How does a small protein hold on to a surface where greasy aromatic rings lie beside charged side chains? Covering the rings keeps them away from water, but any polar group buried along the way needs a new partner. That is the problem posed by this target, a cold-shock DNA-binding family protein from Alphaproteobacteria.

Target sequence: MRHAAEVEGNAATLAVGLEVMVTATVKWFNPTKGFGFVTMSDGTPDAFLHISTIEPLGFRNLPQGAVVECEIGDGPRGLQVKTVLAVRNAETDTSGAEAEGTVKFFNTAKGFGFVVPDSGGPDVFVHARTLQQHGVAELQQGQRVRLVMANGPKGLQAVDVIPL

The starting binder is a helical miniprotein of 74 residues: SSEEEYIEEVAREAIEFLVDLILKAGGGPPEDLTLEQFIDFMKFIFRENGIDPEKVRDRYERWYERFKEVYRAR

Each step edits the current lead, initially this binder, and is judged against it. All structures and outcomes come from comparing computer predictions, not from measurement.

## Step 1: F44T

Binder F44, on helix 2, lies against the target's F37, F48, R77, G78 and L79. Grafting F44T onto the starting design is predicted to loosen its grip severely. The model finds no convincing placement for the variant, probably because threonine is too small to cover this patch.

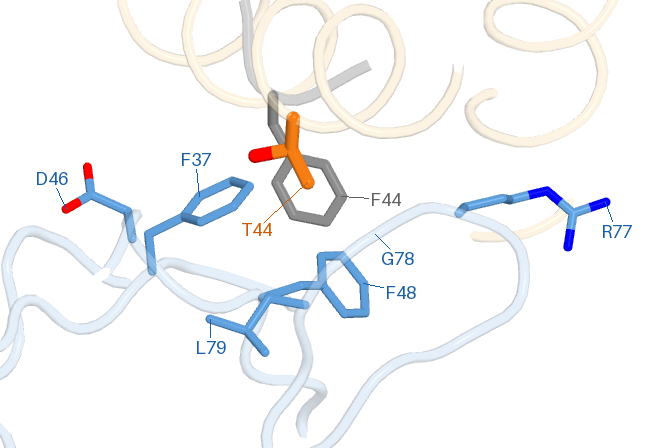
F44T near target F37, F48 and R77, with the old side chain gray, the new one orange and target residues blue. Dashes in these pictures mark polar contacts in a single prediction; the text follows the consensus of the predictions, so the two can differ.

## Step 2: L21M/F44W/E48N

Binder L21, on helix 1, touches target F35, F48 and H50. F44 covers the patch just described, and binder E48 rests on target R77 and G78. The prediction for L21M/F44W/E48N: a much better binder, and the new lead.

M21 keeps leucine's partners. W44 hydrogen-bonds to the target's backbone at L79, N48 does so at P76 and R77, and binder Y71 gains a hydrogen bond to target K33. Pairing backbone groups while keeping the rings covered plausibly helps, though no single edit can take the credit.

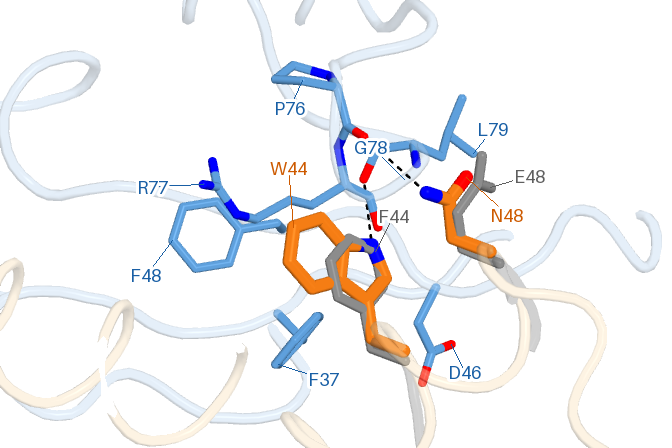
F44W and E48N beside target F37, F48 and P76 through L79.

## Step 3: A25K

Binder A25, on helix 1, only grazes target K33 and G34. With A25K introduced, predicted affinity rises, and the edit joins the current lead. Lysine packs against target I51 and forms a salt bridge with E55. Its long, charge-tipped chain apparently reaches partners that alanine cannot.

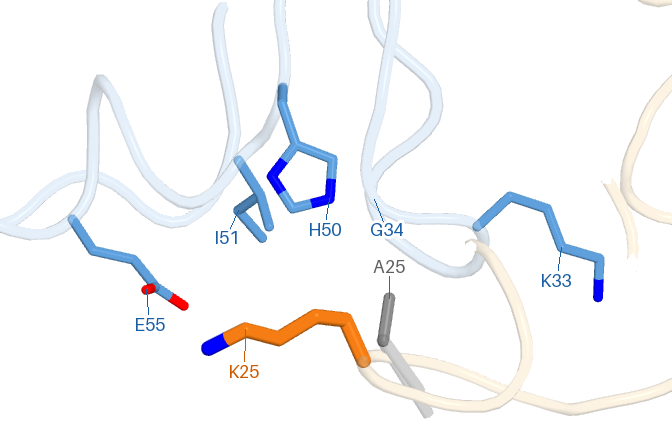
A25K with target K33, G34, I51 and E55.

## Step 4: D40A

On helix 2, binder D40 forms a salt bridge with target K27, hydrogen-bonds to W28 and packs against W28 and F37. D40A is probably a far worse binder, by the model's estimate. The binder docks differently, with A40 against target F105, suggesting that aspartate's polar links help fix its position.

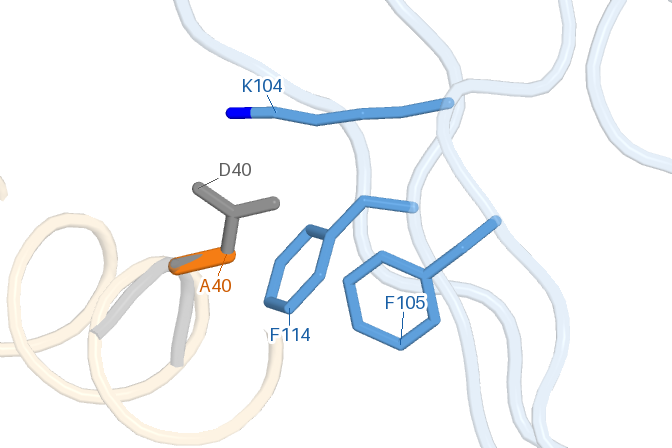
D40A near target K104, F105 and F114, with the old binder laid onto the new pose.

## Step 5: I22V

Binder I22, on helix 1, sits against target K33 and F35. The I22V variant is expected to bind about as well, and the current lead stays. Valine keeps both partners, while binder D32 picks up target T32. Isoleucine's extra carbon seems dispensable.

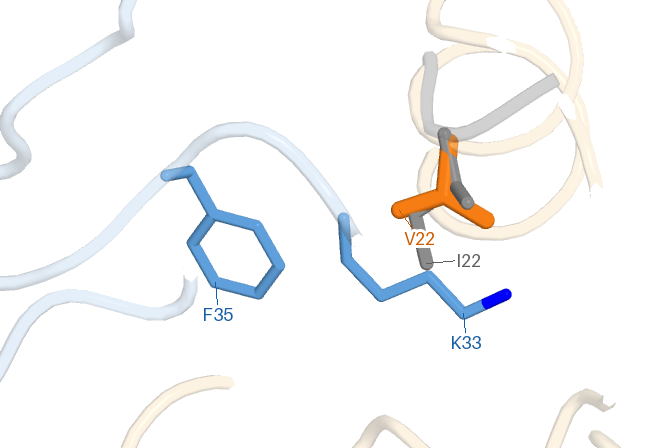
I22V beside target K33 and F35.

## Step 6: I22L/D32E/Q37M

Along with I22, this step changes binder D32, a loop residue whose backbone bonds to target N30, and Q37, on helix 2, which touches target W28 and hydrogen-bonds to N30. Adding I22L/D32E/Q37M sharply loosens the modelled grip.

L22 keeps its partners and E32 gains a salt bridge to target K33, but M37 loses the N30 hydrogen bond and binder L33 slips off target K33. These losses may outweigh the new charge pair.

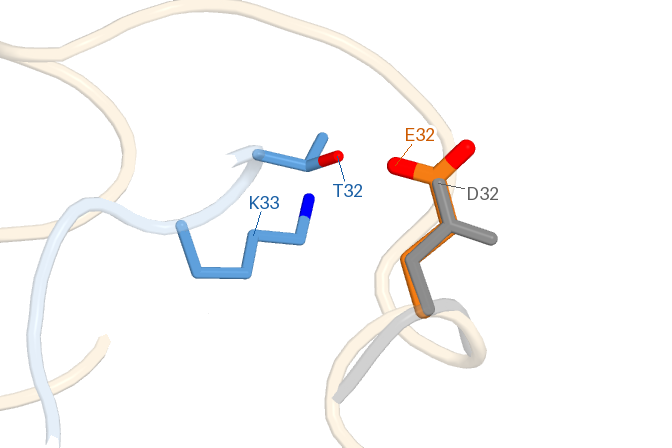
D32E with target T32 and K33.

## Step 7: M21N/I22Y/Q37F

Binder M21 and I22 share target F35, while Q37 meets target W28 and N30. The forecast for M21N/I22Y/Q37F: a far worse binder. No reliable pose emerges, so any explanation is tentative. A polar amide against the target's rings could be costly, as could crowding from the new aromatics.

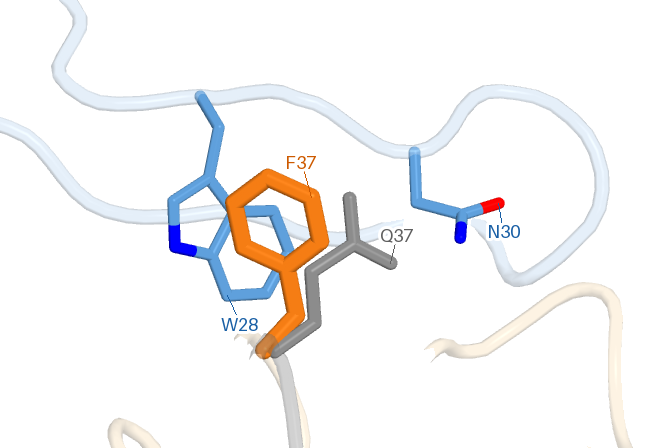
Q37F near target W28 and N30, with the variant laid onto the earlier design's pose.

## Step 8: D40W/W44F/N48W

Binder D40 pairs with target K27 and W28, while W44 and N48 bond to the target's backbone. With D40W/W44F/N48W in place, computed affinity falls steeply. All the new rings find packing, with W48 reaching target M1 and D74, but the polar links at these positions vanish. Bulk appears to be a poor substitute for them.

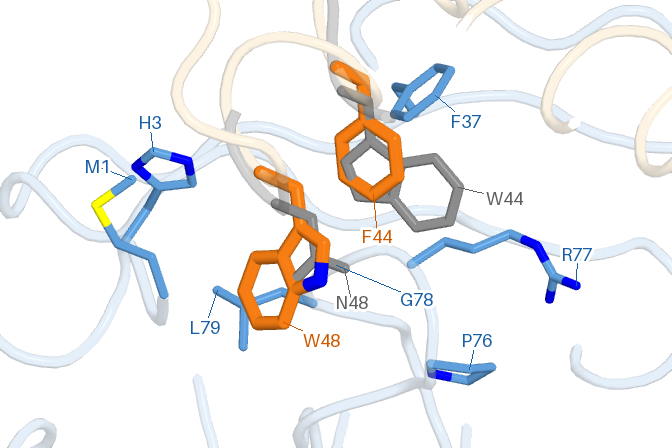
W44F and N48W with target M1, F37 and P76 through L79.

## Step 9: A14G/K25Y/A73S

Binder A14 and A73, on helices 1 and 3, have no lasting target contacts, whereas K25 meets target I51 and E55. The model rates A14G/K25Y/A73S a much weaker binder.

Y25 packs on target T32, K33, G34 and I51 and hydrogen-bonds to R60 and the P31 backbone, but the E55 salt bridge is gone. That loss may matter, and glycine may also destabilize helix 1.

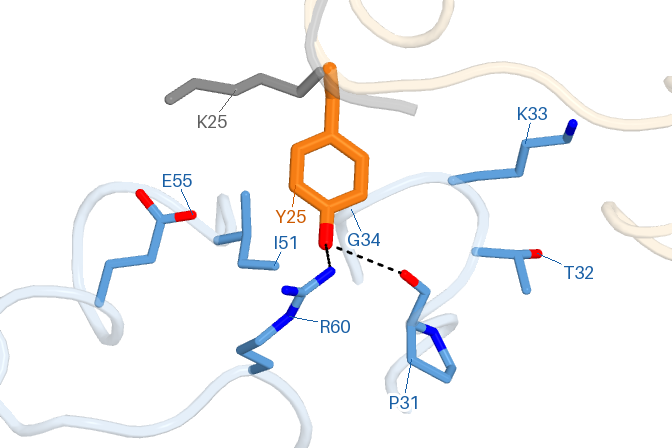
K25Y among target P31 through G34, I51, E55 and R60.

## Step 10: F17Y/M21I/G28S

Binder F17, on helix 1, leans on target R77, M21 spans target F35, F48 and H50, and the backbone of binder G28 bonds to target K33. The F17Y/M21I/G28S variant is predicted to bind far less well.

Y17 retains its contact and S28 adds a hydrogen bond to target K33, but I21 reaches only target F48. The shorter, branched side chain is a plausible culprit, though it is not tested alone.

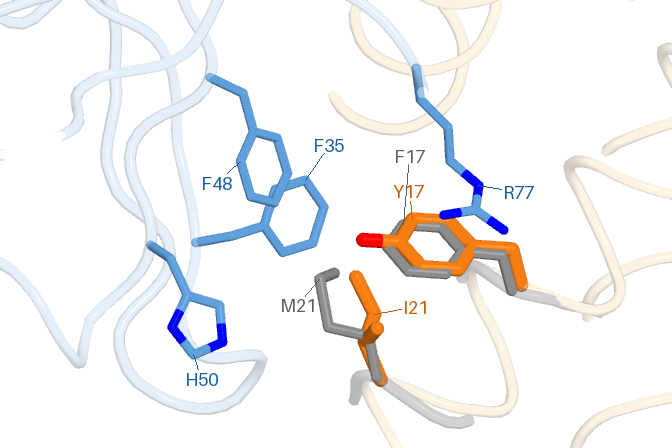
M21I and F17Y with target F35, F48, H50 and R77.

## Step 11: L33F/W44Y/I45V

The binder's loop residue L33 touches target K33 and F35, W44 covers target F37 and F48, and I45 meets target R77. Grafting on L33F/W44Y/I45V greatly weakens the predicted hold. With no trustworthy pose, contacts cannot explain why, but even chemically similar replacements may fit badly together.

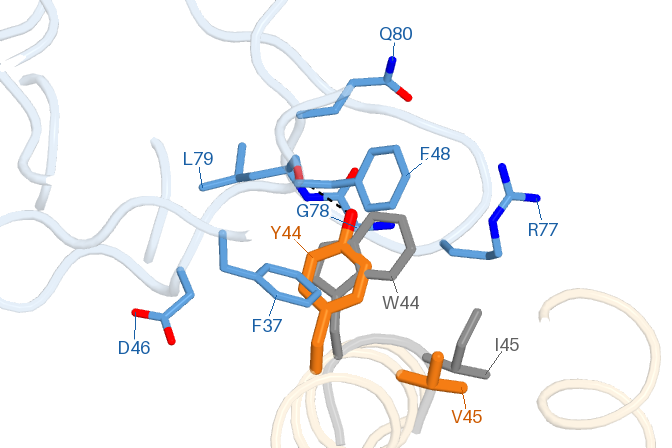
W44Y and I45V near target F37, F48 and R77 through Q80.

## Step 12: P29S

Binder P29 joins G27 and G28 in offering loop backbone to target K33. The prediction for P29S: a worse binder. S29 keeps its bond, but binder G28 loses its own, and extra packing by binder K25 and D32 does not compensate. Proline's rigidity probably helps shape the loop.

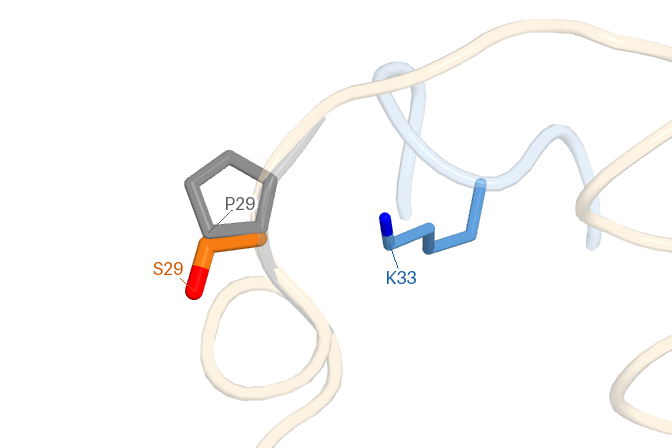
P29S beside target K33.

## Step 13: N48L

Binder N48 bonds to the backbone of target P76 and R77 and packs on R77 and G78. With N48L introduced, modelled affinity holds about steady, so the current lead remains. Leucine touches only R77, while binder R47 and Y71 gain packing on target P45 and K33, respectively. Asparagine's hydrogen bonds seem optional, or the new packing offsets their loss.

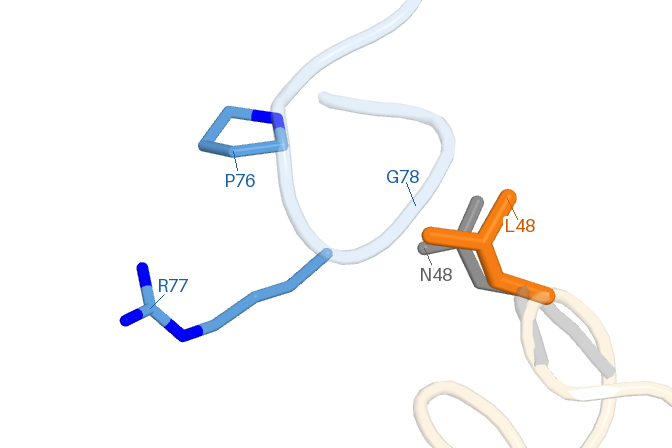
N48L with target P76, R77 and G78.

## Step 14: M21F

Binder M21 lies across target F35, F48 and H50. M21F probably binds worse, according to the model. Phenylalanine has the same partners, so contacts alone do not explain the drop. A rigid ring may settle among them less easily than a flexible chain.

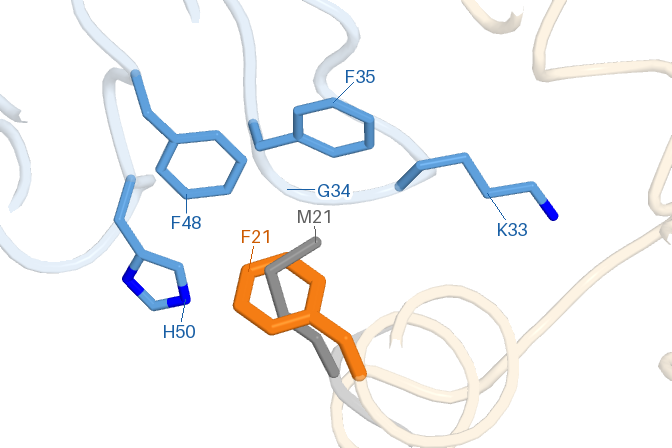
M21F against target F35, F48 and H50.

## Step 15: F17L/L18V/L33V

Binder F17 touches target R77, L18 on helix 1 touches target F35, and L33 meets target K33 and F35. The F17L/L18V/L33V variant is expected to bind much worse. L17 keeps its partner and binder K25 gains target K33, but V18 scarcely reaches target F35 and V33 loses it. Shrinking these side chains together may leave that ring poorly covered.

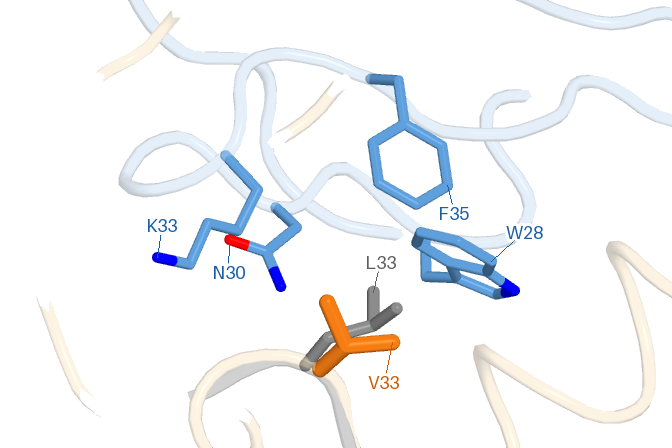
L33V near target W28, N30, K33 and F35.

## Step 16: I22W

Binder I22 rests on target K33 and F35. Placing I22W in the current lead loosens its computed grip drastically. Tryptophan keeps K33 but loses F35, suggesting it is too large for a space where valine fits.

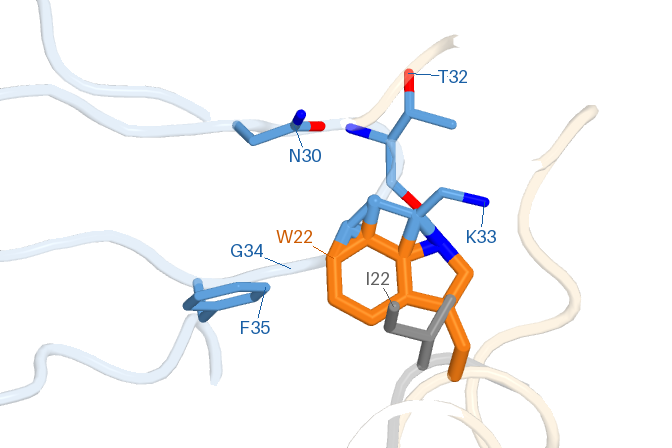
I22W beside target N30 and T32 through F35.

## Step 17: L18N

Binder L18 packs against target F35. The forecast for L18N: essentially unchanged binding, and the current lead stands. Asparagine hardly reaches the ring, while binder Y71 gains packing on target K33. Leucine's contact seems peripheral, which points to the other edits, or the combination, in step 15.

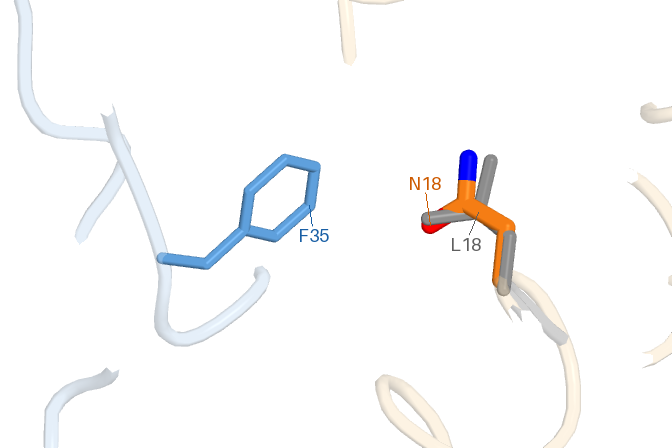
L18N near target F35.

## What this target wants

The best design carries L21M/A25K/F44W/E48N. It has a confidently modelled interface and is predicted to bind far better than the start.

Final sequence: SSEEEYIEEVAREAIEFLVDMILKKGGGPPEDLTLEQFIDFMKWIFRNNGIDPEKVRDRYERWYERFKEVYRAR

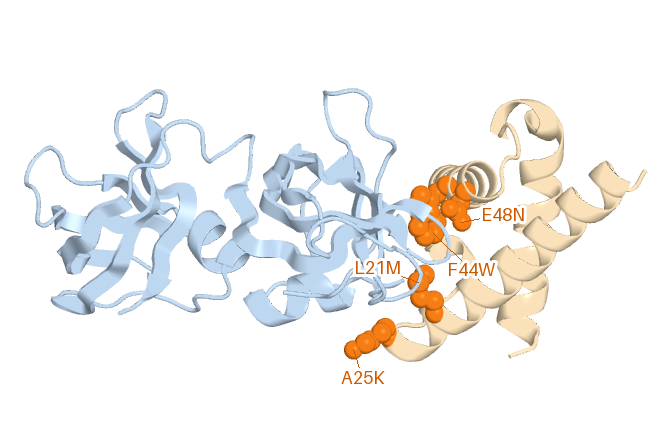
The final complex, with the target pale blue, the binder pale orange and side chains that differ from the start as orange spheres.

The predictions favor well-fitted hydrophobic cover for the target's F35, F37 and F48. That means a large aromatic at binder position 44, with tryptophan in the best design, flexible methionine at 21 and compact isoleucine or valine at 22, supported by binder L33 and F41.

Around that core, they favor specific polar partners: binder D40 for target K27 and W28, binder K25 for target E55, and a proline-containing loop presenting backbone to target K33. Binder Q37 looks worth keeping for target N30, although it is only changed alongside other edits. Binder positions 18 and 48 appear more forgiving.

The changes to avoid, on these predictions, are shrinking binder residue 44, removing the acid at 40, replacing the proline at 29 with serine, and forcing rings into 21 or 22.